This site on a bacterial VOC domain-containing protein offers a binder methionine, phenylalanine and histidine side chains spread over strands and loops, with charged groups nearby. The chemical problem is to cover that uneven, oily surface closely without stranding polar atoms away from water. Nothing here has been assayed: the structures and all effects on binding are model predictions.

Target sequence: MRPPVAPYLTVSPAMAAIAYYVSVFGARQKAIMPAFDGVRIMHCELEINGGSVMLADAFSEFGHTRVPLPGELATASVSLEYAEAKMVDDIFAKATGLGAKGETNPVNSFWGTRVATFRDPFGHRWILNAPIA

Starting 65-residue minibinder: RTRNERKLAQLAQAVVGLFDLEPLPSAAEIKEMQRILKDGYLAVKRGEAPDDAIEDFRALVRRRQ

Structure prediction before any mutation:
Amino acid sequence: MRPPVAPYLTVSPAMAAIAYYVSVFGARQKAIMPAFDGVRIMHCELEINGGSVMLADAFSEFGHTRVPLPGELATASVSLEYAEAKMVDDIFAKATGLGAKGETNPVNSFWGTRVATFRDPFGHRWILNAPIA
Amino acid sequence: RTRNERKLAQLAQAVVGLFDLEPLPSAAEIKEMQRILKDGYLAVKRGEAPDDAIEDFRALVRRRQ
Repeated sequence: MRPPVAPYLTVSPAMAAIAYYVSVFGARQKAIMPAFDGVRIMHCELEINGGSVMLADAFSEFGHTRVPLPGELATASVSLEYAEAKMVDDIFAKATGLGAKGETNPVNSFWGTRVATFRDPFGHRWILNAPIA
Repeated sequence: RTRNERKLAQLAQAVVGLFDLEPLPSAAEIKEMQRILKDGYLAVKRGEAPDDAIEDFRALVRRRQ
């Protein structure tokens, strides 16, 4: 059963994004529908950190979506909560090592969390959080 | 967008919407969904309504009920 709220991201190429999210987040593929063109992905669902994230390529012929444009500010972010502060550092290092642009390097906030933010290579913004203790 | 293009977009949304239901589409159903979308797309590219593809999709849904 899918959680009642889940982000649906537009990415290009979607197969590269799936591989990236598997490598960075340990994502697990739950469902996939390739497009009839043999190249694009029409639908994919990933489990990330116990939640659900969906994604697809852009399809101007069918819909109202586009990939994020280079250099544009994010209009939405996906926030991830982890049990341990070390996870924030490890995931941020892996994300940036595989091409993400770091925004906030891992840092301890005054309210007691380890925080990092980055833009992935597909233009989507991610926020990593964990308790410090 | 034209009326036919709106119908095609609605069909694509409905086809992907099968992933909101249990059971998830089988491999055979996914192949049929791909064919349905291809047929609808080609009809619209010819200036036609994608109505045969829409009916094929409705038949697929009925078989799942």

The binder faces the site with its first two helices. Each design is compared with the parent, meaning the best design so far. Target residues are always labelled as such, and all others belong to the binder.

## Design 1: V15L and L37Y

V15, on helix 1, rests against target M33, while L37, on helix 2, touches target F36 and M42. Against the parent, V15L with L37Y is predicted to leave a much poorer binder. The model cannot place it reliably, so there are no new contacts to read. Both side chains grow, which suggests crowding, but either could be responsible.

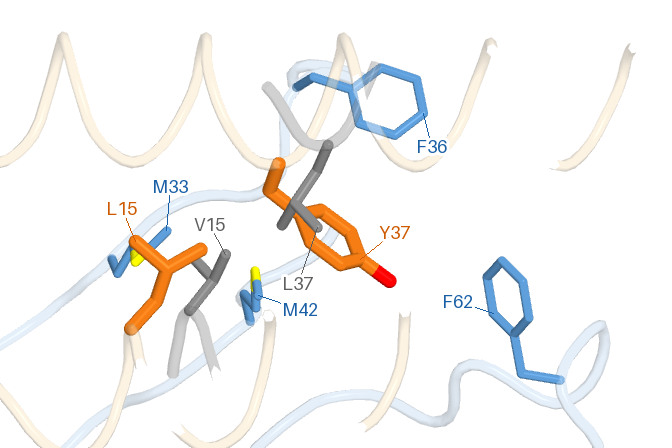
L37Y and V15L near target M33, F36, M42 and F62, with old side chains gray, new ones orange and target residues blue. Each close-up shows one of several predicted models, with close polar atoms joined by dashes; some don't hold up in repeat predictions, and the text doesn't count them.

## Design 2: R1M and V16I

R1, at the N-terminus, only grazes target G63, and V16, on helix 1, sits against target M42 and H43. The short version for R1M with V16I: likely no real change in binding. M1 reaches target H64 and I16 keeps valine's partners, while I30 loses touch with target M33. Isoleucine preserves valine's beta branch, which may explain the tolerance. The parent stays.

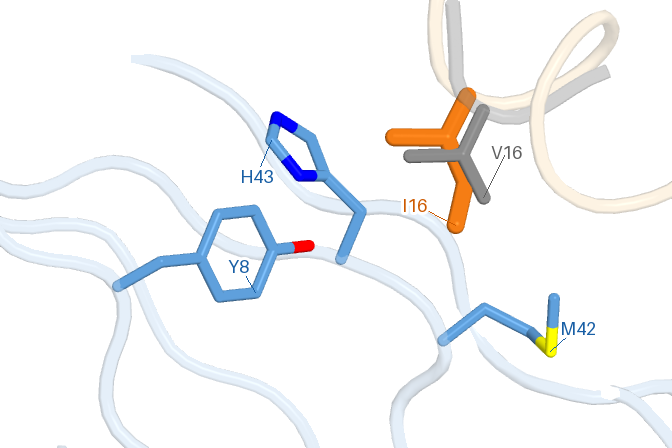
V16I beside target Y8, M42 and H43.

## Design 3: E22D and K38Y

E22, in the loop between the helices, brushes target M1. K38, on helix 2, lies against target F36. Here E22D with K38Y sharply lowers predicted binding, and no dependable pose emerges. Lysine's flexible carbon chain can lie along an aromatic ring in a way a rigid tyrosine may not, though this pair cannot assign the blame.

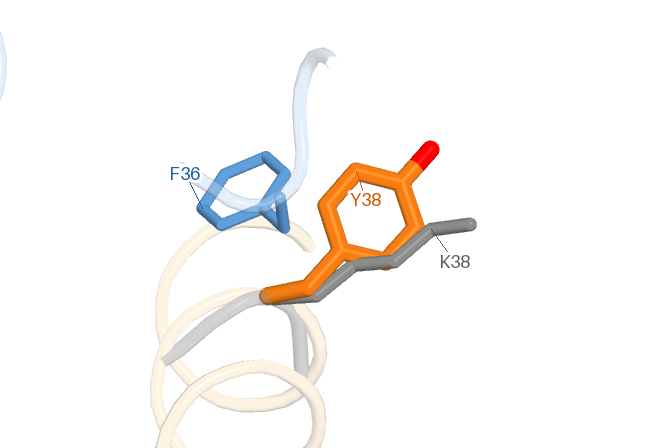
K38Y near target F36, with the variant laid onto the parent's pose.

## Design 4: I30L and Q34L

On helix 2, I30 touches target M33, and Q34 hydrogen-bonds to the backbone of target P34. I30L with Q34L is predicted to bind far more poorly than the parent. The complex is too uncertain to inspect. Leucine cannot make glutamine's hydrogen bond, a plausible cost, although the changed branching at 30 could also matter.

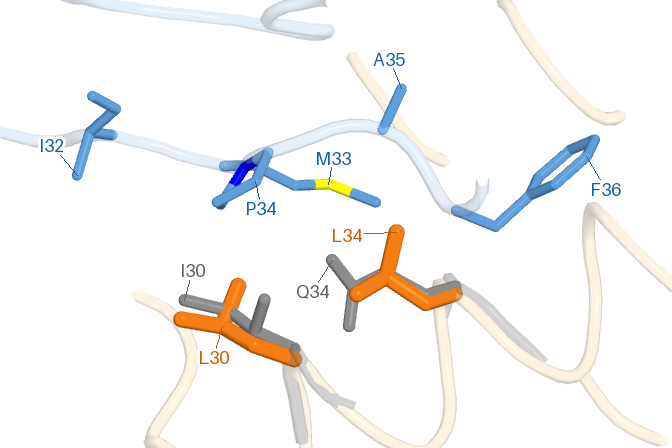
Q34L and I30L by target M33, P34 and A35, overlaid on the parent's pose.

## Design 5: R1M and K38Q

R1M again replaces the arginine that skims target G63, and K38Q replaces the lysine lying on target F36. The short version: likely much worse binding, with no trustworthy placement. Since R1M was tolerated in design 2, suspicion falls on K38Q. Lysine's long chain, its charge or both may suit that ring.

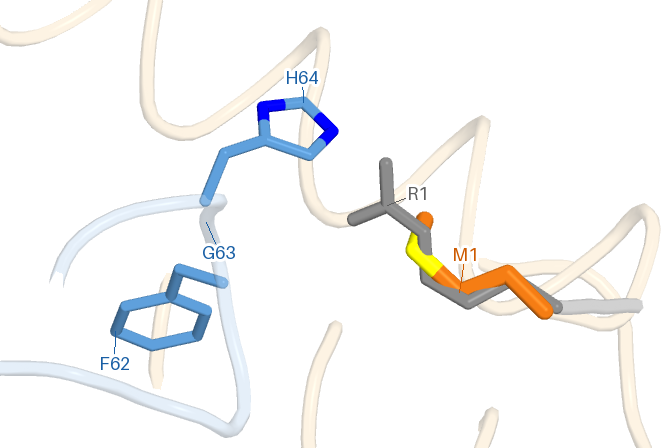
R1M near target F62, G63 and H64, overlaid on the parent's pose.

## Design 6: L8K and F19L

On helix 1, L8 touches target F62. F19 nestles among target A31, M33 and H43, and its backbone hydrogen-bonds to target R2. Here L8K with F19L lowers predicted binding steeply, and the model finds no convincing complex. One mutation puts a charge beside an oily ring and the other removes a broad aromatic face, so either could undermine the packing.

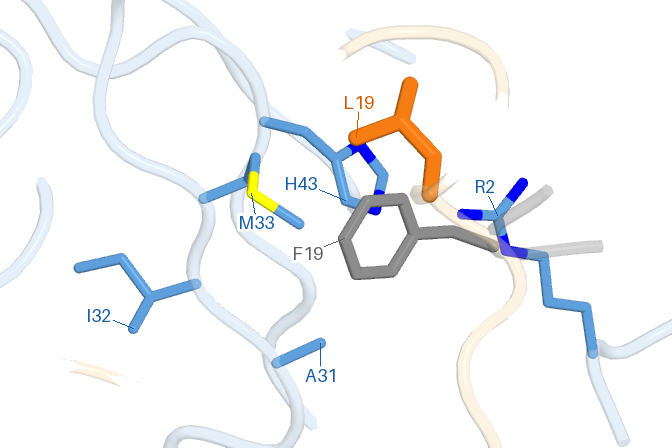
F19L among target R2, A31, M33 and H43.

## Design 7: Q34Y and L37W

Q34 bonds to the backbone of target P34, and L37, a helical turn away, meets target F36 and M42. Against the parent, Q34Y with L37W is predicted to give a far weaker binder. Its position on the target is unresolved. Together with design 1, this hints that 37 lacks room for a ring, although losing the amide at 34 could be enough.

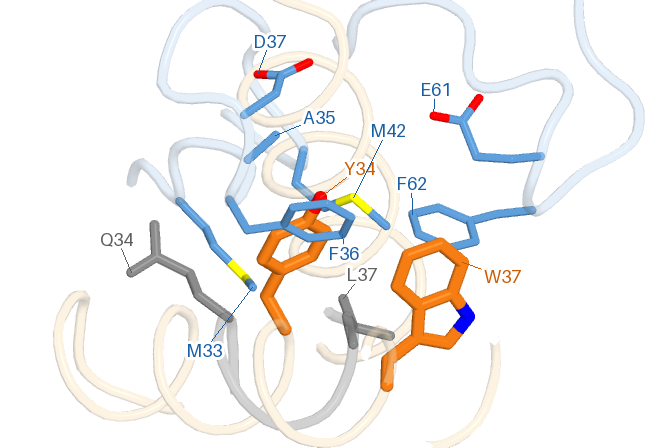
L37W and Q34Y near target A35, F36, M42 and F62, overlaid on the parent's pose.

## Design 8: R1H and Q34E

R1 makes only glancing contact with target G63, while Q34 has its hydrogen bond to target P34. The short version for R1H with Q34E: likely worse binding. H1 bonds to the backbone of target E61, but Y41 loses contact with that residue, and E34 merely leans on target P34. Glutamate has glutamine's shape but cannot normally donate a hydrogen bond to a backbone carbonyl, which probably contributes.

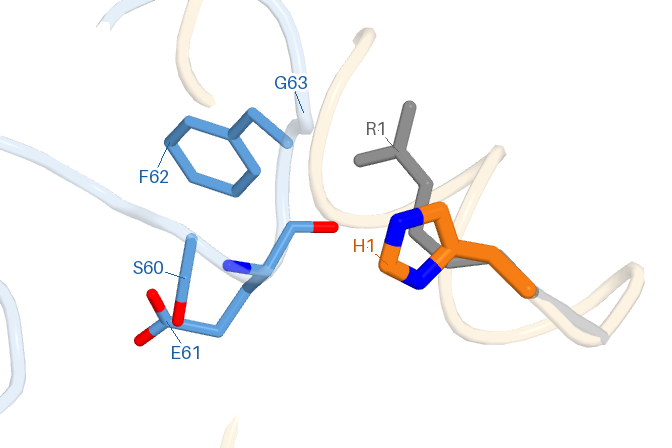
R1H near target S60, E61, F62 and G63, with the parent laid onto the new pose.

## Design 9: M33L and L37I

The binder's M33, on helix 2, touches the target's own M33, and L37 contacts target F36 and M42. Here M33L with L37I raises predicted binding. L33 keeps its partner, and I37 adds target F62. Elsewhere, L24 reaches target A31, I30 meets target P34, and Q34 gains a hydrogen bond to the backbone of target A35. Reshaping these hydrophobic residues without adding bulk seems to seat the helix better. Both mutations enter the new parent.

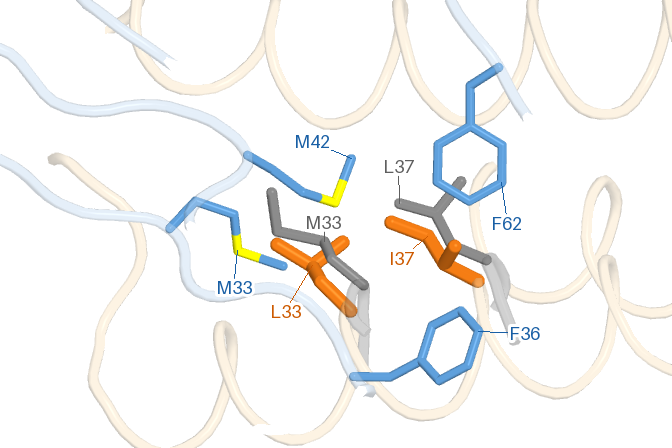
L37I and M33L against target M33, F36, M42 and F62.

## Design 10: D20Q and L21Y

D20, at the end of helix 1, forms a salt bridge with target R2, while L21, in the following loop, has no lasting target contact. D20Q with L21Y is predicted to improve on the parent. Q20 rests against target R2 without the charge pairing, and Y21 still makes no stable contact. Q34 settles against target A35 as I30 leaves target P34. These contacts do not explain the gain. Both mutations carry forward.

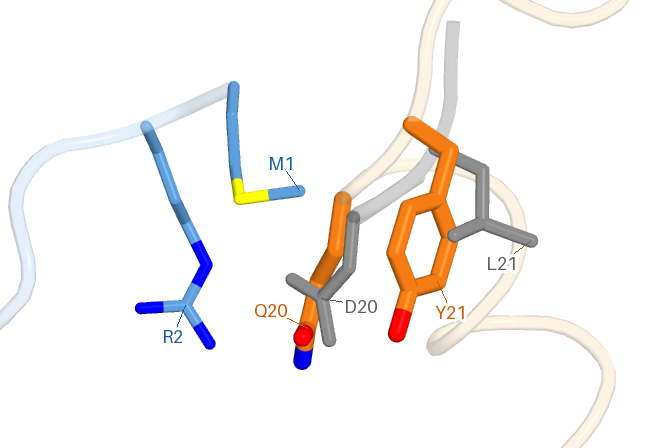
D20Q and L21Y near target M1 and R2.

## Design 11: F19Y and L24A

F19 now sits against target M33 and H43, and the loop residue L24 touches target A31. The short version for F19Y with L24A: likely far worse binding. No reliable arrangement appears. Tyrosine's hydroxyl may lack space or a partner, while alanine gives up most of leucine's reach.

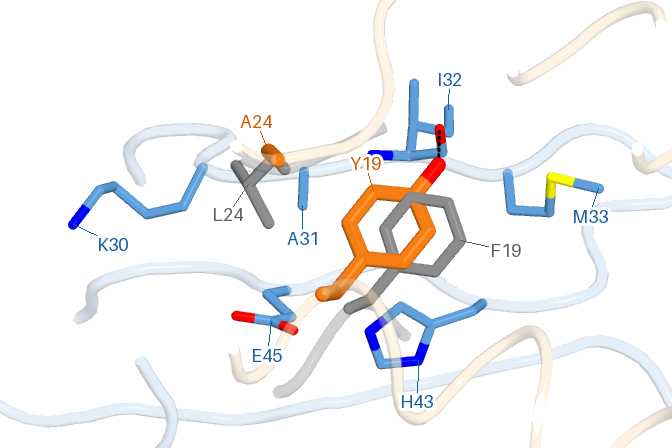
F19Y and L24A near target A31, I32, M33 and H43.

## Design 12: A9W and Y21W

A9, on helix 1, faces target F62, and Y21 has no regular target partner. Here A9W with Y21W lowers predicted binding. W9 keeps target F62, bonds to its backbone and reaches target H64, while W21 stays unengaged. However, R1 loses a hydrogen bond it has in this parent to the backbone of target S60, and Q34 leaves target A35. The large ring may win its contacts by displacing others.

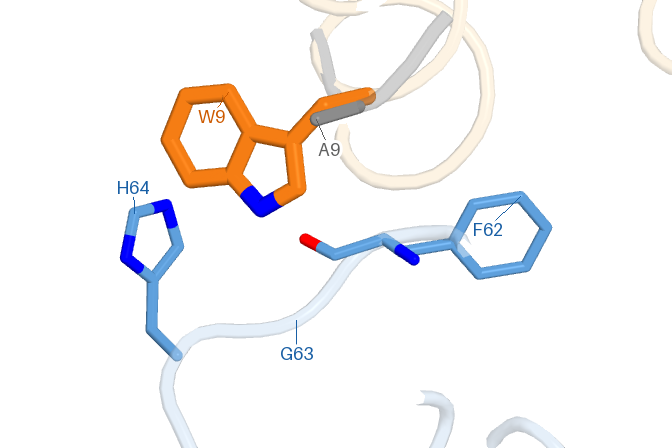
A9W beside target F62, G63 and H64.

## Design 13: Q20E and Y41A

Q20 lies against target R2, and Y41, on helix 2, spans target F36 and E61. Against the parent, Q20E with Y41A is predicted to leave a much weaker binder. Despite its opposite charge, E20 hardly meets target R2, and A41 retains only target F36. I30 regains target P34, but the hydrogen bonds from R1 to target S60 and from Q34 to target P34 disappear. Alanine may be too small to support this end of the interface, though Q20E could share the blame.

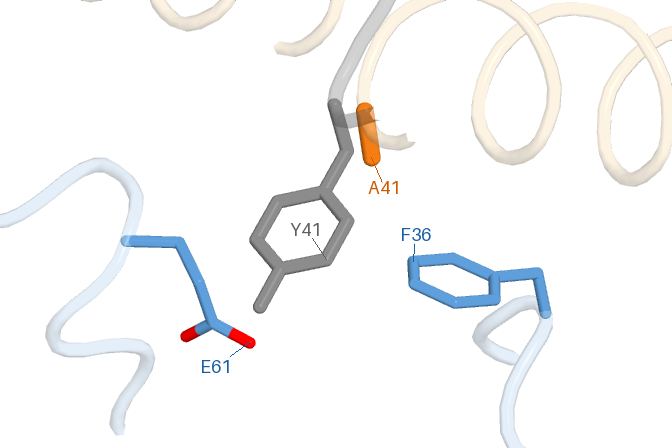
Y41A near target F36 and E61.

## Design 14: A9L and I37V

A9 touches target F62, and I37 sits among target F36, M42 and F62. The short version for A9L with I37V: likely worse binding. Both new residues keep those partners, and V15 and I30 pick up target M33 and P34 respectively. Yet the same R1 and Q34 hydrogen bonds vanish as in design 13. More bulk at 9 and less at 37 may shift the helices enough to spoil that polar geometry.

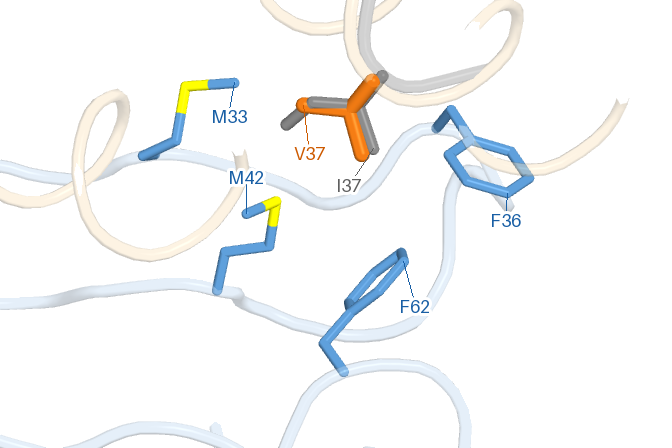
I37V among target M33, F36, M42 and F62.

## Design 15: R1Q and V16L

In this parent, R1 hydrogen-bonds to the backbone of target S60 and G63, and V16 touches target H43. Here R1Q with V16L lowers predicted binding. Q1 only skims target E61 and F62, and L16 switches to target M42. Q20 also leaves target R2, and Q34 leaves target A35. Glutamine may lack arginine's reach, and leucine lacks the beta branch shared by valine and isoleucine.

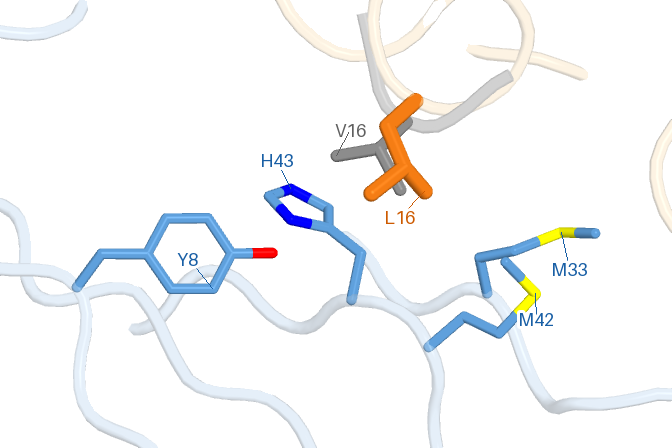
V16L near target Y8, M33, M42 and H43.

## Design 16: K38W and Y41S

K38 and Y41 both contact target F36, and Y41 extends to target E61. K38W with Y41S is predicted to fall far below the parent, with no credible docking. Tryptophan may crowd the target ring, while serine offers little surface to cover it. This echoes the earlier losses involving K38 and Y41 without separating the two.

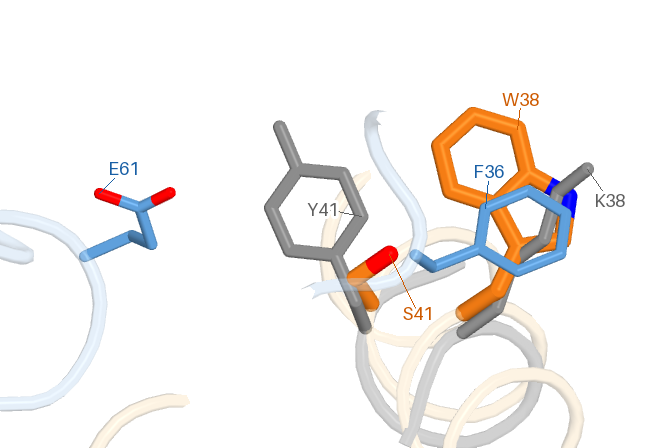
Y41S and K38W beside target F36 and E61.

## Design 17: A12G and F19I

On helix 1, A12 touches target F62, and F19 meets target M33 and H43. The short version for A12G with F19I: likely much worse binding. The model cannot settle on a pose. Glycine removes a contacting methyl group and tends to loosen helices, while isoleucine cannot reproduce phenylalanine's flat face. Either could explain the drop.

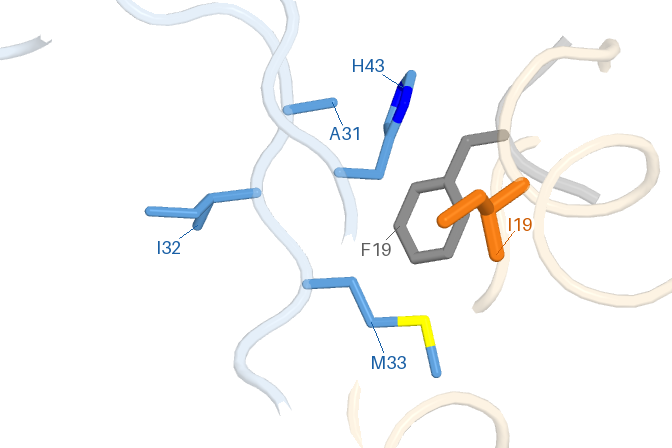
F19I near target A31, I32, M33 and H43.

## Design 18: E22D and I37M

E22 has no persistent target contact in this parent, and I37 touches target F36, M42 and F62. Here E22D with I37M raises predicted binding. D22 forms a salt bridge with target R2, which now meets L24 in place of Q20, and M37 keeps isoleucine's partners. R1 gains target F62 and V15 gains target M33, while Q34 stops leaning on target A35.

The shorter acid may place its charge better, and flexible methionine may mould itself between the rings, but neither is tested alone. The result also points to K38Y as the likelier problem in design 3, albeit on a different parent. Both mutations carry forward.

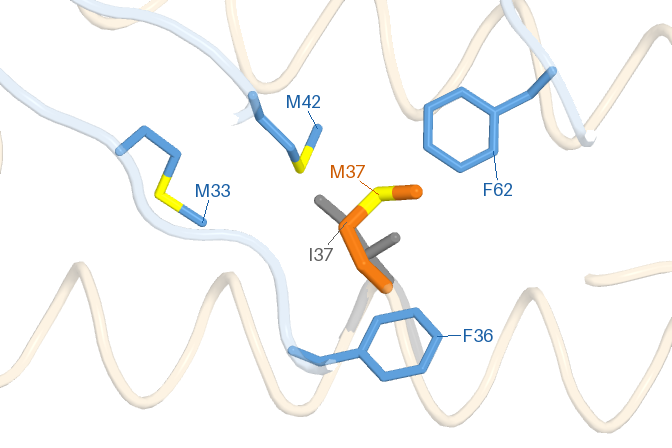
I37M among target M33, F36, M42 and F62.

## Design 19: Y41V and A59R

Y41 contacts target F36 and E61, while A59, on helix 3, has no sustained target contact. Against the parent, Y41V with A59R is predicted to leave binding about unchanged. V41 keeps tyrosine's partners and adds target F62, and R59 stays out of the interface. Small gains at Q20 and Q34 accompany lost contacts at R1, V15 and V16. Position 41 apparently needs some nonpolar bulk, but not necessarily a ring. The parent stays.

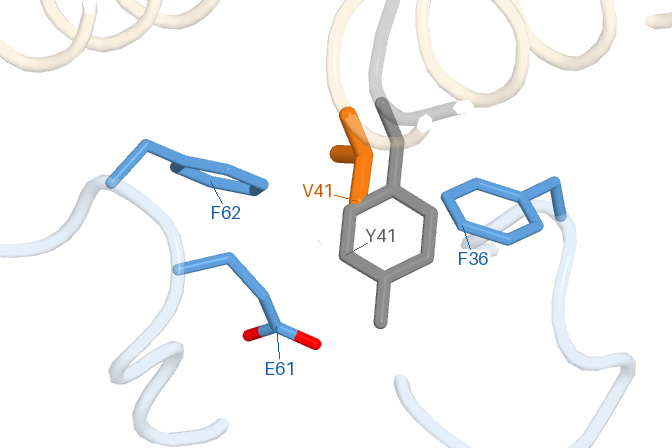
Y41V near target F36, E61 and F62.

## What this target wants

The best overall is design 18, carrying D20Q, L21Y, E22D, M33L and L37M. It is predicted to bind far better than the starting design, with a confidently modelled interface.

Final sequence: RTRNERKLAQLAQAVVGLFQYDPLPSAAEIKELQRIMKDGYLAVKRGEAPDDAIEDFRALVRRRQ

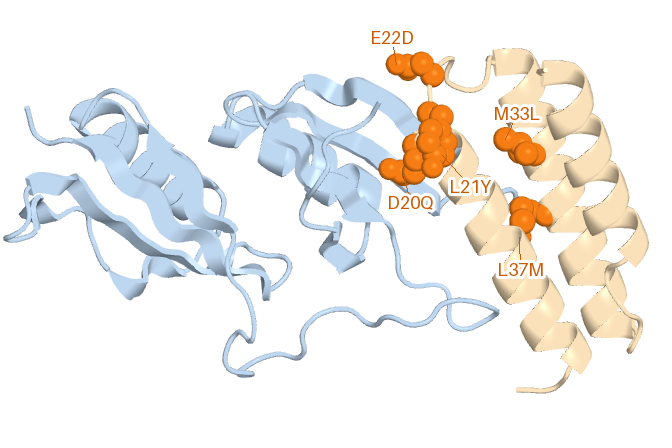
The final complex, with the target pale blue, the binder pale orange and side chains that differ from the start as orange spheres.

Because mutations came in pairs, the preferences at single positions are inferences. The predictions favor a closely fitted hydrophobic core. On helix 1, that means L8 and small alanines at 9 and 12 against target F62, valine or isoleucine at 16 by target M42 and H43, and phenylalanine at 19. V15, I30 and L33 help cover target M33. Position 37 suits a medium-sized, nonaromatic side chain such as methionine or isoleucine, while K38 and a tyrosine or valine at 41 flank target F36.

Around that core, the predictions favor well-placed polar groups: glutamine at 34 bonding to the backbone of target P34 and A35, aspartate at 22 pairing with target R2, and R1 reaching the backbone of target S60 and G63. They disfavor rings at 37 or 38, extra bulk at 9, very small residues at 41, and replacing F19, Q34 or K38.